The target is a bacterial DUF5615 domain-containing protein.

Target sequence: MGRRRYLIDENTTPALGDQLRRRRPALEVVSVGDETAPPKGTCDPDILLWIETHGFTLVTRNRKSMPDHLHRHLGTGHHIPGILTVRPKAPLRGIVEDLLLIWELADANDYRDQIIHIPL

Starting minibinder sequence: MDPLEVEAIYWYRKIRGKFDDMDILKVALPLAIASQQLVDAGQKGDEKKKAYFRSELRKLIKELKKLNNKDEDIKNFIKAVKKIIKKFS

All structures and outcomes described here are computed predictions, not experimental measurements.

Round 1 tests R13E in binder helix 1, where the arginine rests against target L120 and hydrogen-bonds to its backbone. The modelled interaction gets much weaker, and the variant has no reliable placement on the target. A likely reason is that glutamate cannot replace arginine as a hydrogen-bond donor.

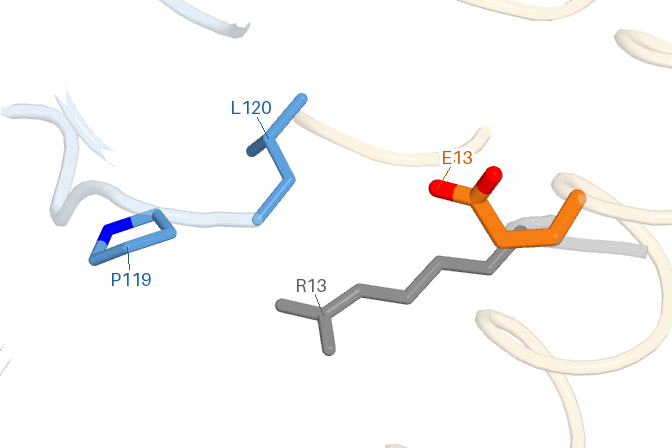
Binder substitution R13E is shown near target P119 and L120, with the old side chain gray, the new one orange and target residues blue. These views use one predicted model apiece and draw its polar contacts as dashes; the text goes by what most predictions agree on, which may be fewer bonds.

Round 2 combines Y12M in helix 1 with I33L in helix 2. Both original residues touch target L120, and I33 also meets target Y111 and I116. The pair comes out far behind in the prediction, with its binding mode uncertain. Altered packing around L120 may be responsible, but neither substitution can be singled out.

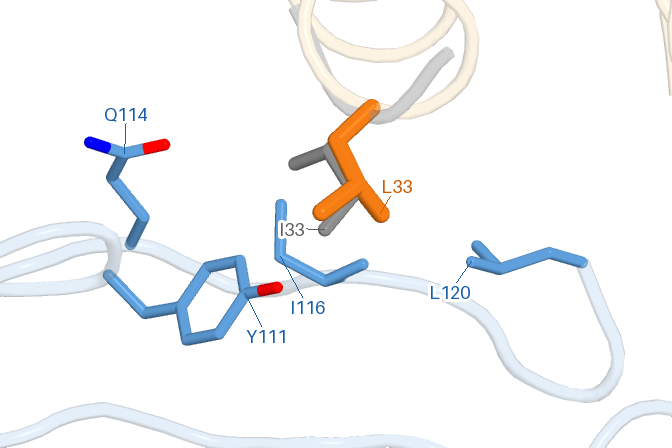
I33L is shown with target Y111, Q114, I116 and L120.

Round 3 makes L29H in helix 2, at a leucine that lies against target L101, I102 and L105. The modelled interface deteriorates sharply, leaving no dependable arrangement. Polar histidine is probably a poor partner for this aliphatic patch.

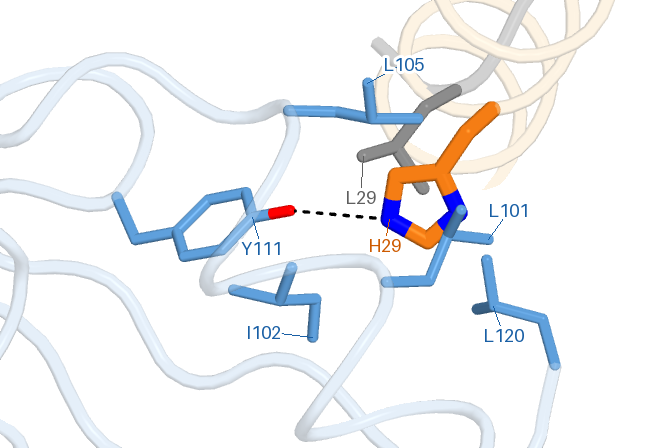
L29H is shown with target L101, I102, L105, Y111 and L120.

In round 4, R13Y replaces the arginine that bonds to the backbone of target L120. This variant is expected to be a much weaker binder and cannot be placed with confidence. As with glutamate, the loss of arginine's long, positively charged donor group may be the cause.

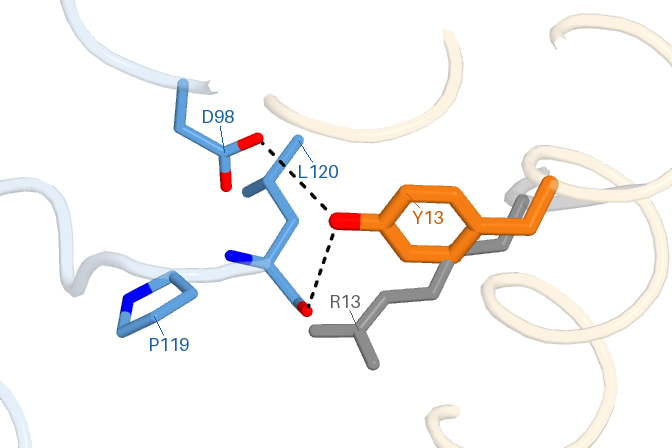
R13Y appears beside target D98, P119 and L120.

Round 5 pairs M22N and K26F in helix 2, where M22 packs against target L105 and K26 only grazes it. The modelled interaction gets weaker. The new contacts are uncertain; losing methionine's nonpolar contact could matter, though its effect cannot be separated from that of the phenylalanine.

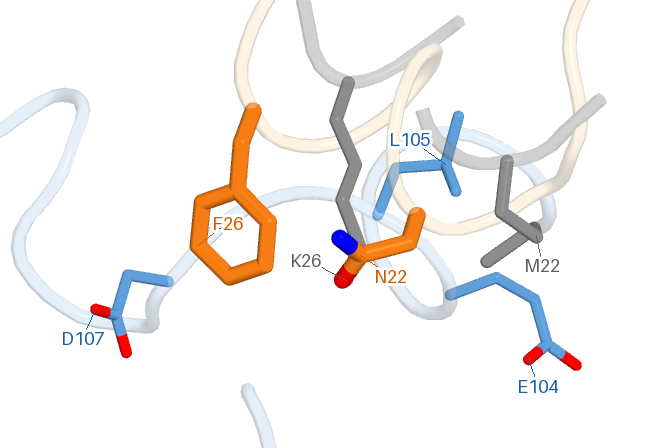
M22N and K26F are overlaid on the earlier design's pose, near target E104, L105 and D107.

Round 6 joins R13H to Q37K in helix 2, changing residues that contact target L120 and Q114, respectively. The variant falls far behind in the prediction and finds no convincing orientation. This fits the other replacements of R13, although Q37K may contribute.

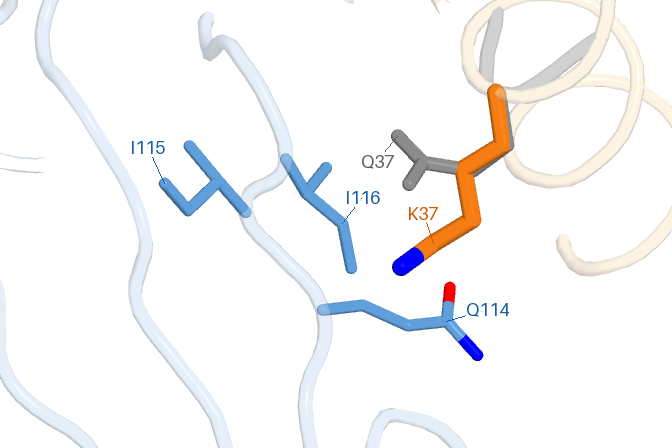
Q37K is overlaid on the earlier design's pose, near target Q114, I115 and I116.

Round 7 introduces G17A in helix 1, at a glycine with no persistent target contact. The modelled interface improves greatly, and this variant replaces the starting design as the running best. Alanine makes no persistent contact either, so contacts do not explain the gain. Its greater helix propensity may steady the binder's fold.

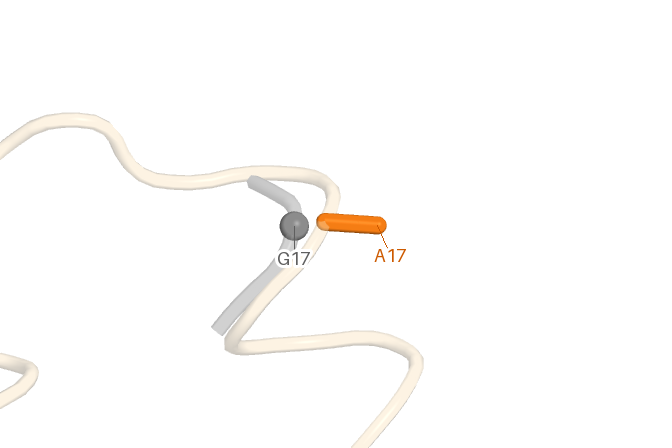
G17A is shown with no target residue close enough to draw.

Round 8 tests Q37I. In the running best, this glutamine hydrogen-bonds to the backbone of target I115. The variant is expected to be a weaker binder. Isoleucine lies against target Q114 and I116, but nonpolar contact apparently does not make up for the lost bond to the strand.

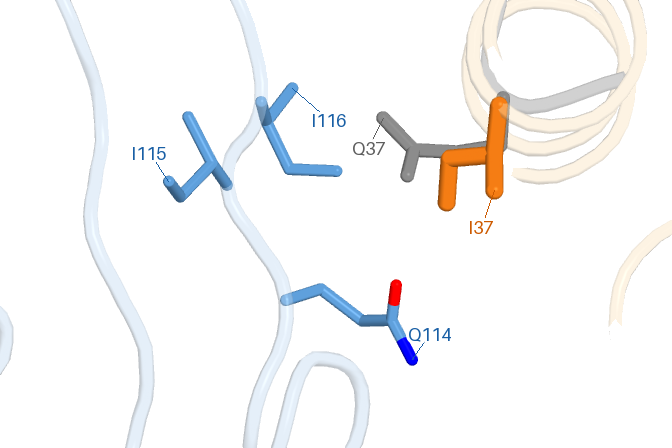
Q37I is shown with target Q114, I115 and I116.

Round 9 applies R13E with G17A now present, again replacing a hydrogen-bond partner of the target L120 backbone. The modelled interaction gets much weaker. Glutamate only brushes L120, and its negative charge may also be unwelcome near target D98.

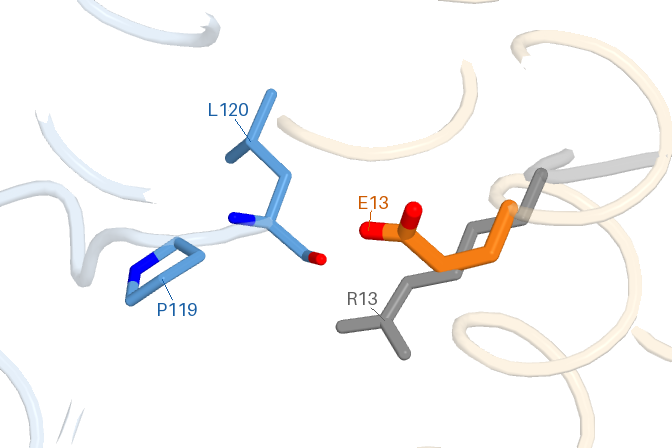
R13E is shown beside target P119 and L120.

Round 10 makes E5Y in helix 1, where glutamate forms a salt bridge with target R87. The variant comes out far ahead in the prediction and becomes the running best. Tyrosine packs against target L120 and hydrogen-bonds to its backbone. Engaging this terminal residue through both ring and hydroxyl seems worth more than the salt bridge.

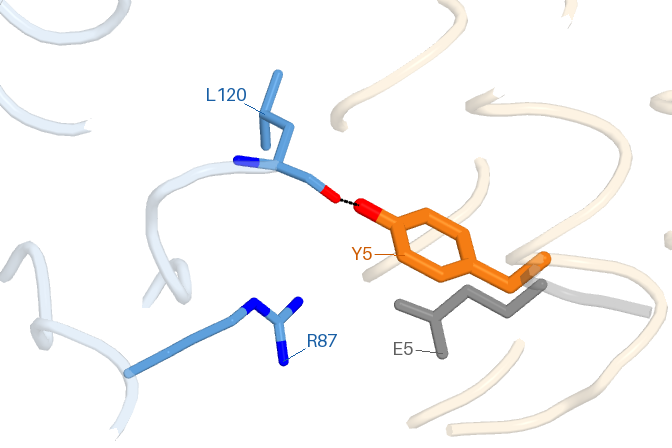
E5Y appears with target R87 and L120.

In round 11, L25Y changes a helix 2 leucine that scarcely reaches target L105. The modelled interface deteriorates. Tyrosine actually makes fuller contact with L105, so the contacts leave the loss unexplained; the bulky ring may be awkward to accommodate.

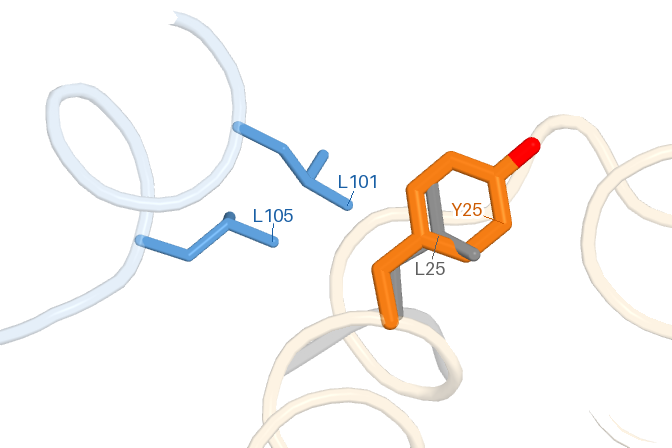
L25Y is shown with target L101 and L105.

Round 12 tests Q37E at the glutamine bonded to the backbone of target I115. A much weaker binder is expected. Glutamate touches target I116 but lacks the hydrogen bond. Since it is nearly the same shape as glutamine, the missing amide donor is the likely cause, as with isoleucine, and its charge may add a penalty.

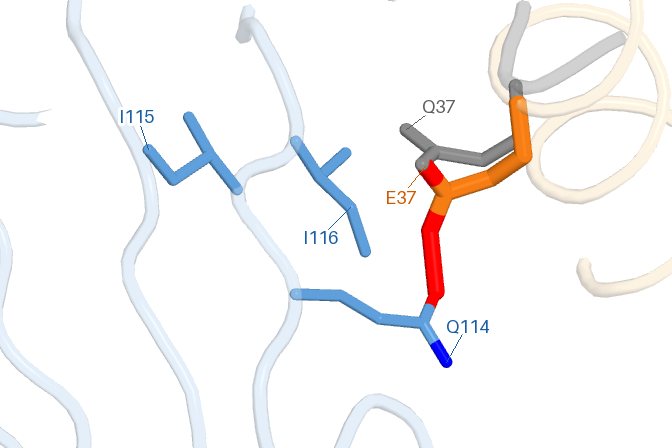
Q37E is shown with target Q114, I115 and I116.

Round 13 introduces P30N in helix 2, where proline lightly touches target Y111. The prediction is essentially unchanged, and the substitution is not kept. Asparagine skims target D110 and Y111. Elsewhere, binder L25 gains packing with target L105 and binder K26 a salt bridge with target D107, while binder L29 loses target L101. These shifts may offset one another.

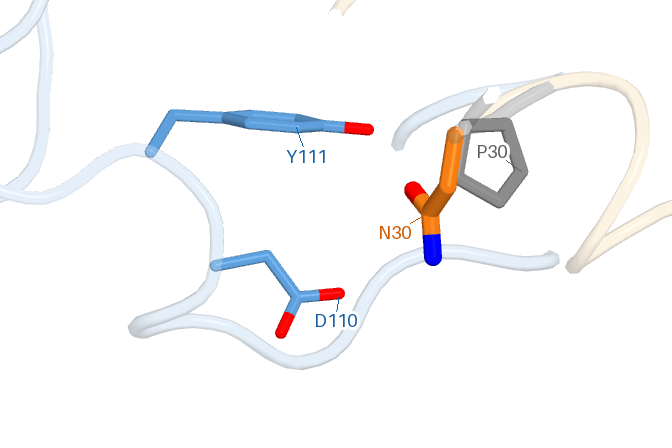
P30N appears beside target D110 and Y111.

Round 14 makes Q36N in helix 2, at a glutamine that rests on target H117 and hydrogen-bonds to its backbone. The modelled interface deteriorates greatly. Asparagine only grazes target R87 and H117, probably because it is one methylene too short. A new hydrogen bond from binder Q37 to target Q114 does not compensate.

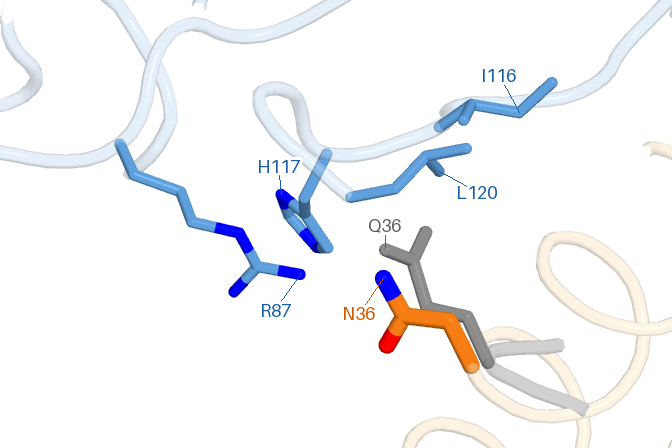
Q36N is shown with target R87, I116, H117 and L120.

Round 15 tests D2E in the binder's N-terminal loop, where aspartate has no lasting target contact. The variant comes out about level in the prediction and is not carried forward. Glutamate also finds no lasting partner, which may explain the tolerance, although binder M22 loses its packing with target L105.

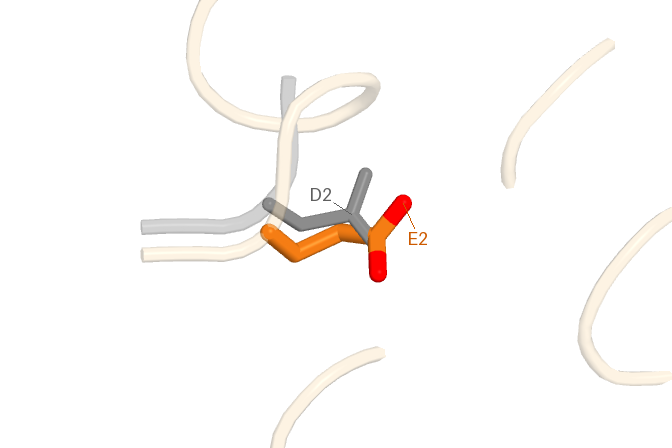
D2E is shown with no target residue near enough to include.

Round 16 combines I33R with F53Y in helix 3. Binder I33 sits against target Y111, I116 and L120, whereas F53 just brushes target Q114. The modelled interaction gets weaker. Arginine contacts target D110, Y111 and I116 and bonds to the D110 backbone, but gives up L120; tyrosine still only brushes Q114. Binder L29 loses target L105, and binder Q37 trades its bond to target I115 for contact with I116. The long, charged arginine may disturb the seating of helix 2, though it is not tested alone.

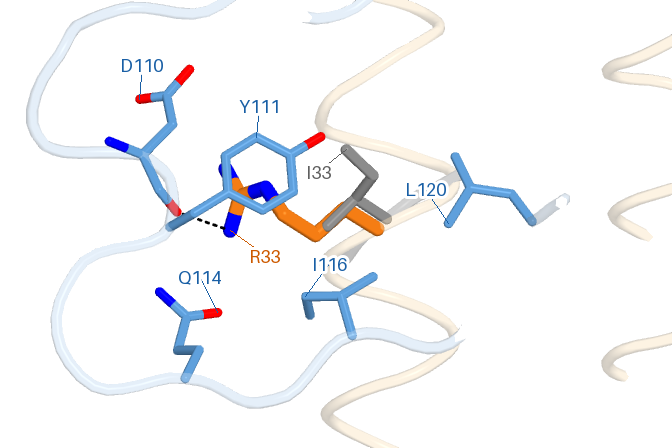
I33R is shown with target D110, Y111, Q114, I116 and L120.

In round 17, L25N replaces the leucine in marginal contact with target L105. The modelled interaction holds about steady, and the running best stays as it is. Asparagine keeps a similarly faint contact, while binder Y12 and L29 lose packing with target L120 and L101, respectively. Alongside L25Y, this suggests that size matters more than polarity here.

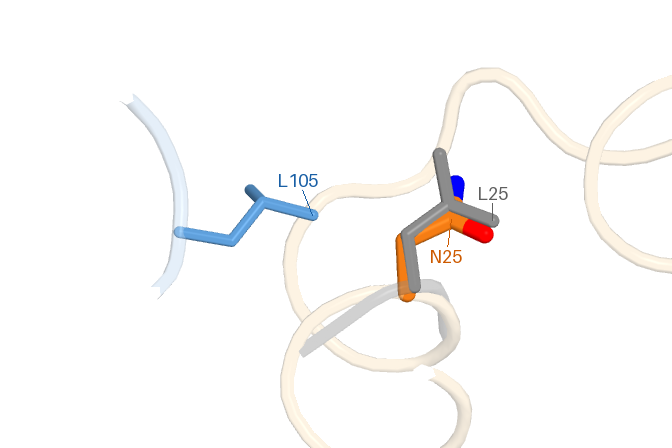
L25N appears next to target L105.

Round 18 pairs Y12F and R16V in helix 1. Y12 contacts target L120, and R16 forms a salt bridge with target D98 while leaning on target L101. The modelled interaction gets stronger, and both substitutions are kept. Phenylalanine reaches both L101 and L120, while valine hardly meets L101. Binder R13 now takes over the salt bridge with D98, and binder L25 settles against target L105. Broader nonpolar packing with D98 still paired may explain the gain, which cannot be assigned to either substitution alone.

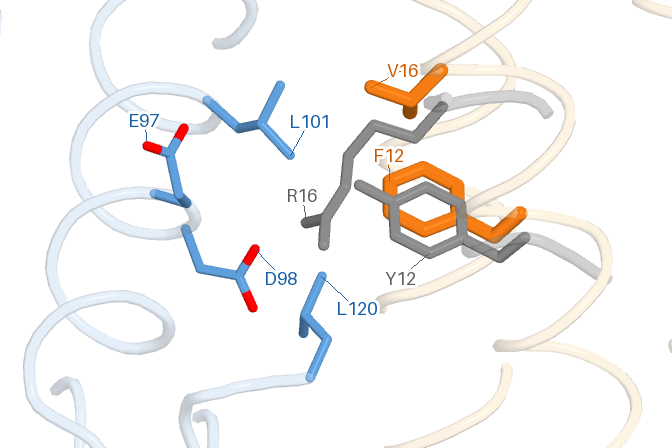
Y12F and R16V are shown with target E97, D98, L101 and L120.

The best design overall carries E5Y, Y12F, R16V and G17A. It is expected to be a much stronger binder than the starting design, and its interface is predicted with confidence.

Final sequence: MDPLYVEAIYWFRKIVAKFDDMDILKVALPLAIASQQLVDAGQKGDEKKKAYFRSELRKLIKELKKLNNKDEDIKNFIKAVKKIIKKFS

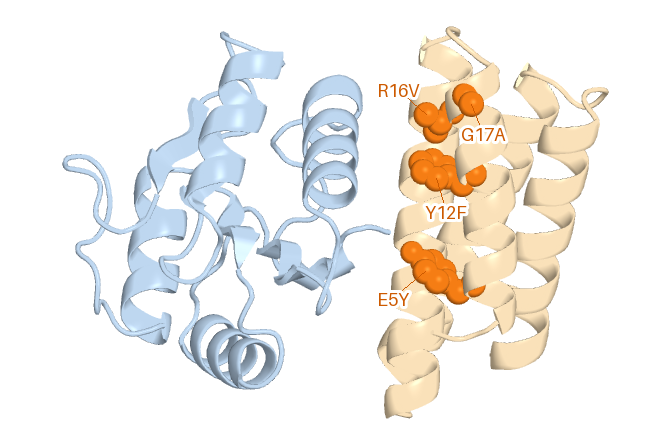
The whole final complex is shown with the target pale blue, the binder pale orange and the side chains that differ from the start as orange spheres.

The predictions favor a binder that covers this target's nonpolar surface with closely fitting hydrophobic side chains. Binder Y5, I9, F12 and I33 gather around target L120, with I33 also reaching target Y111 and I116. Along the target helix, L101 meets binder F12, I102 meets binder L29, and L105 meets binder M22, L25, K26 and L29. Three polar binder positions complement this packing: glutamines at 36 and 37 bond to the backbone of target H117 and I115, and arginine at 13 pairs with target D98. Alanine is preferred to glycine at binder position 17, and valine at 16 is favored in combination with F12.

Within the binder, the predictions argue against replacing R13, shortening Q36, removing the amide of Q37, or placing histidine at 29 or tyrosine at 25. Changes to M22 and I33 also look unfavorable, although that evidence comes only from paired substitutions.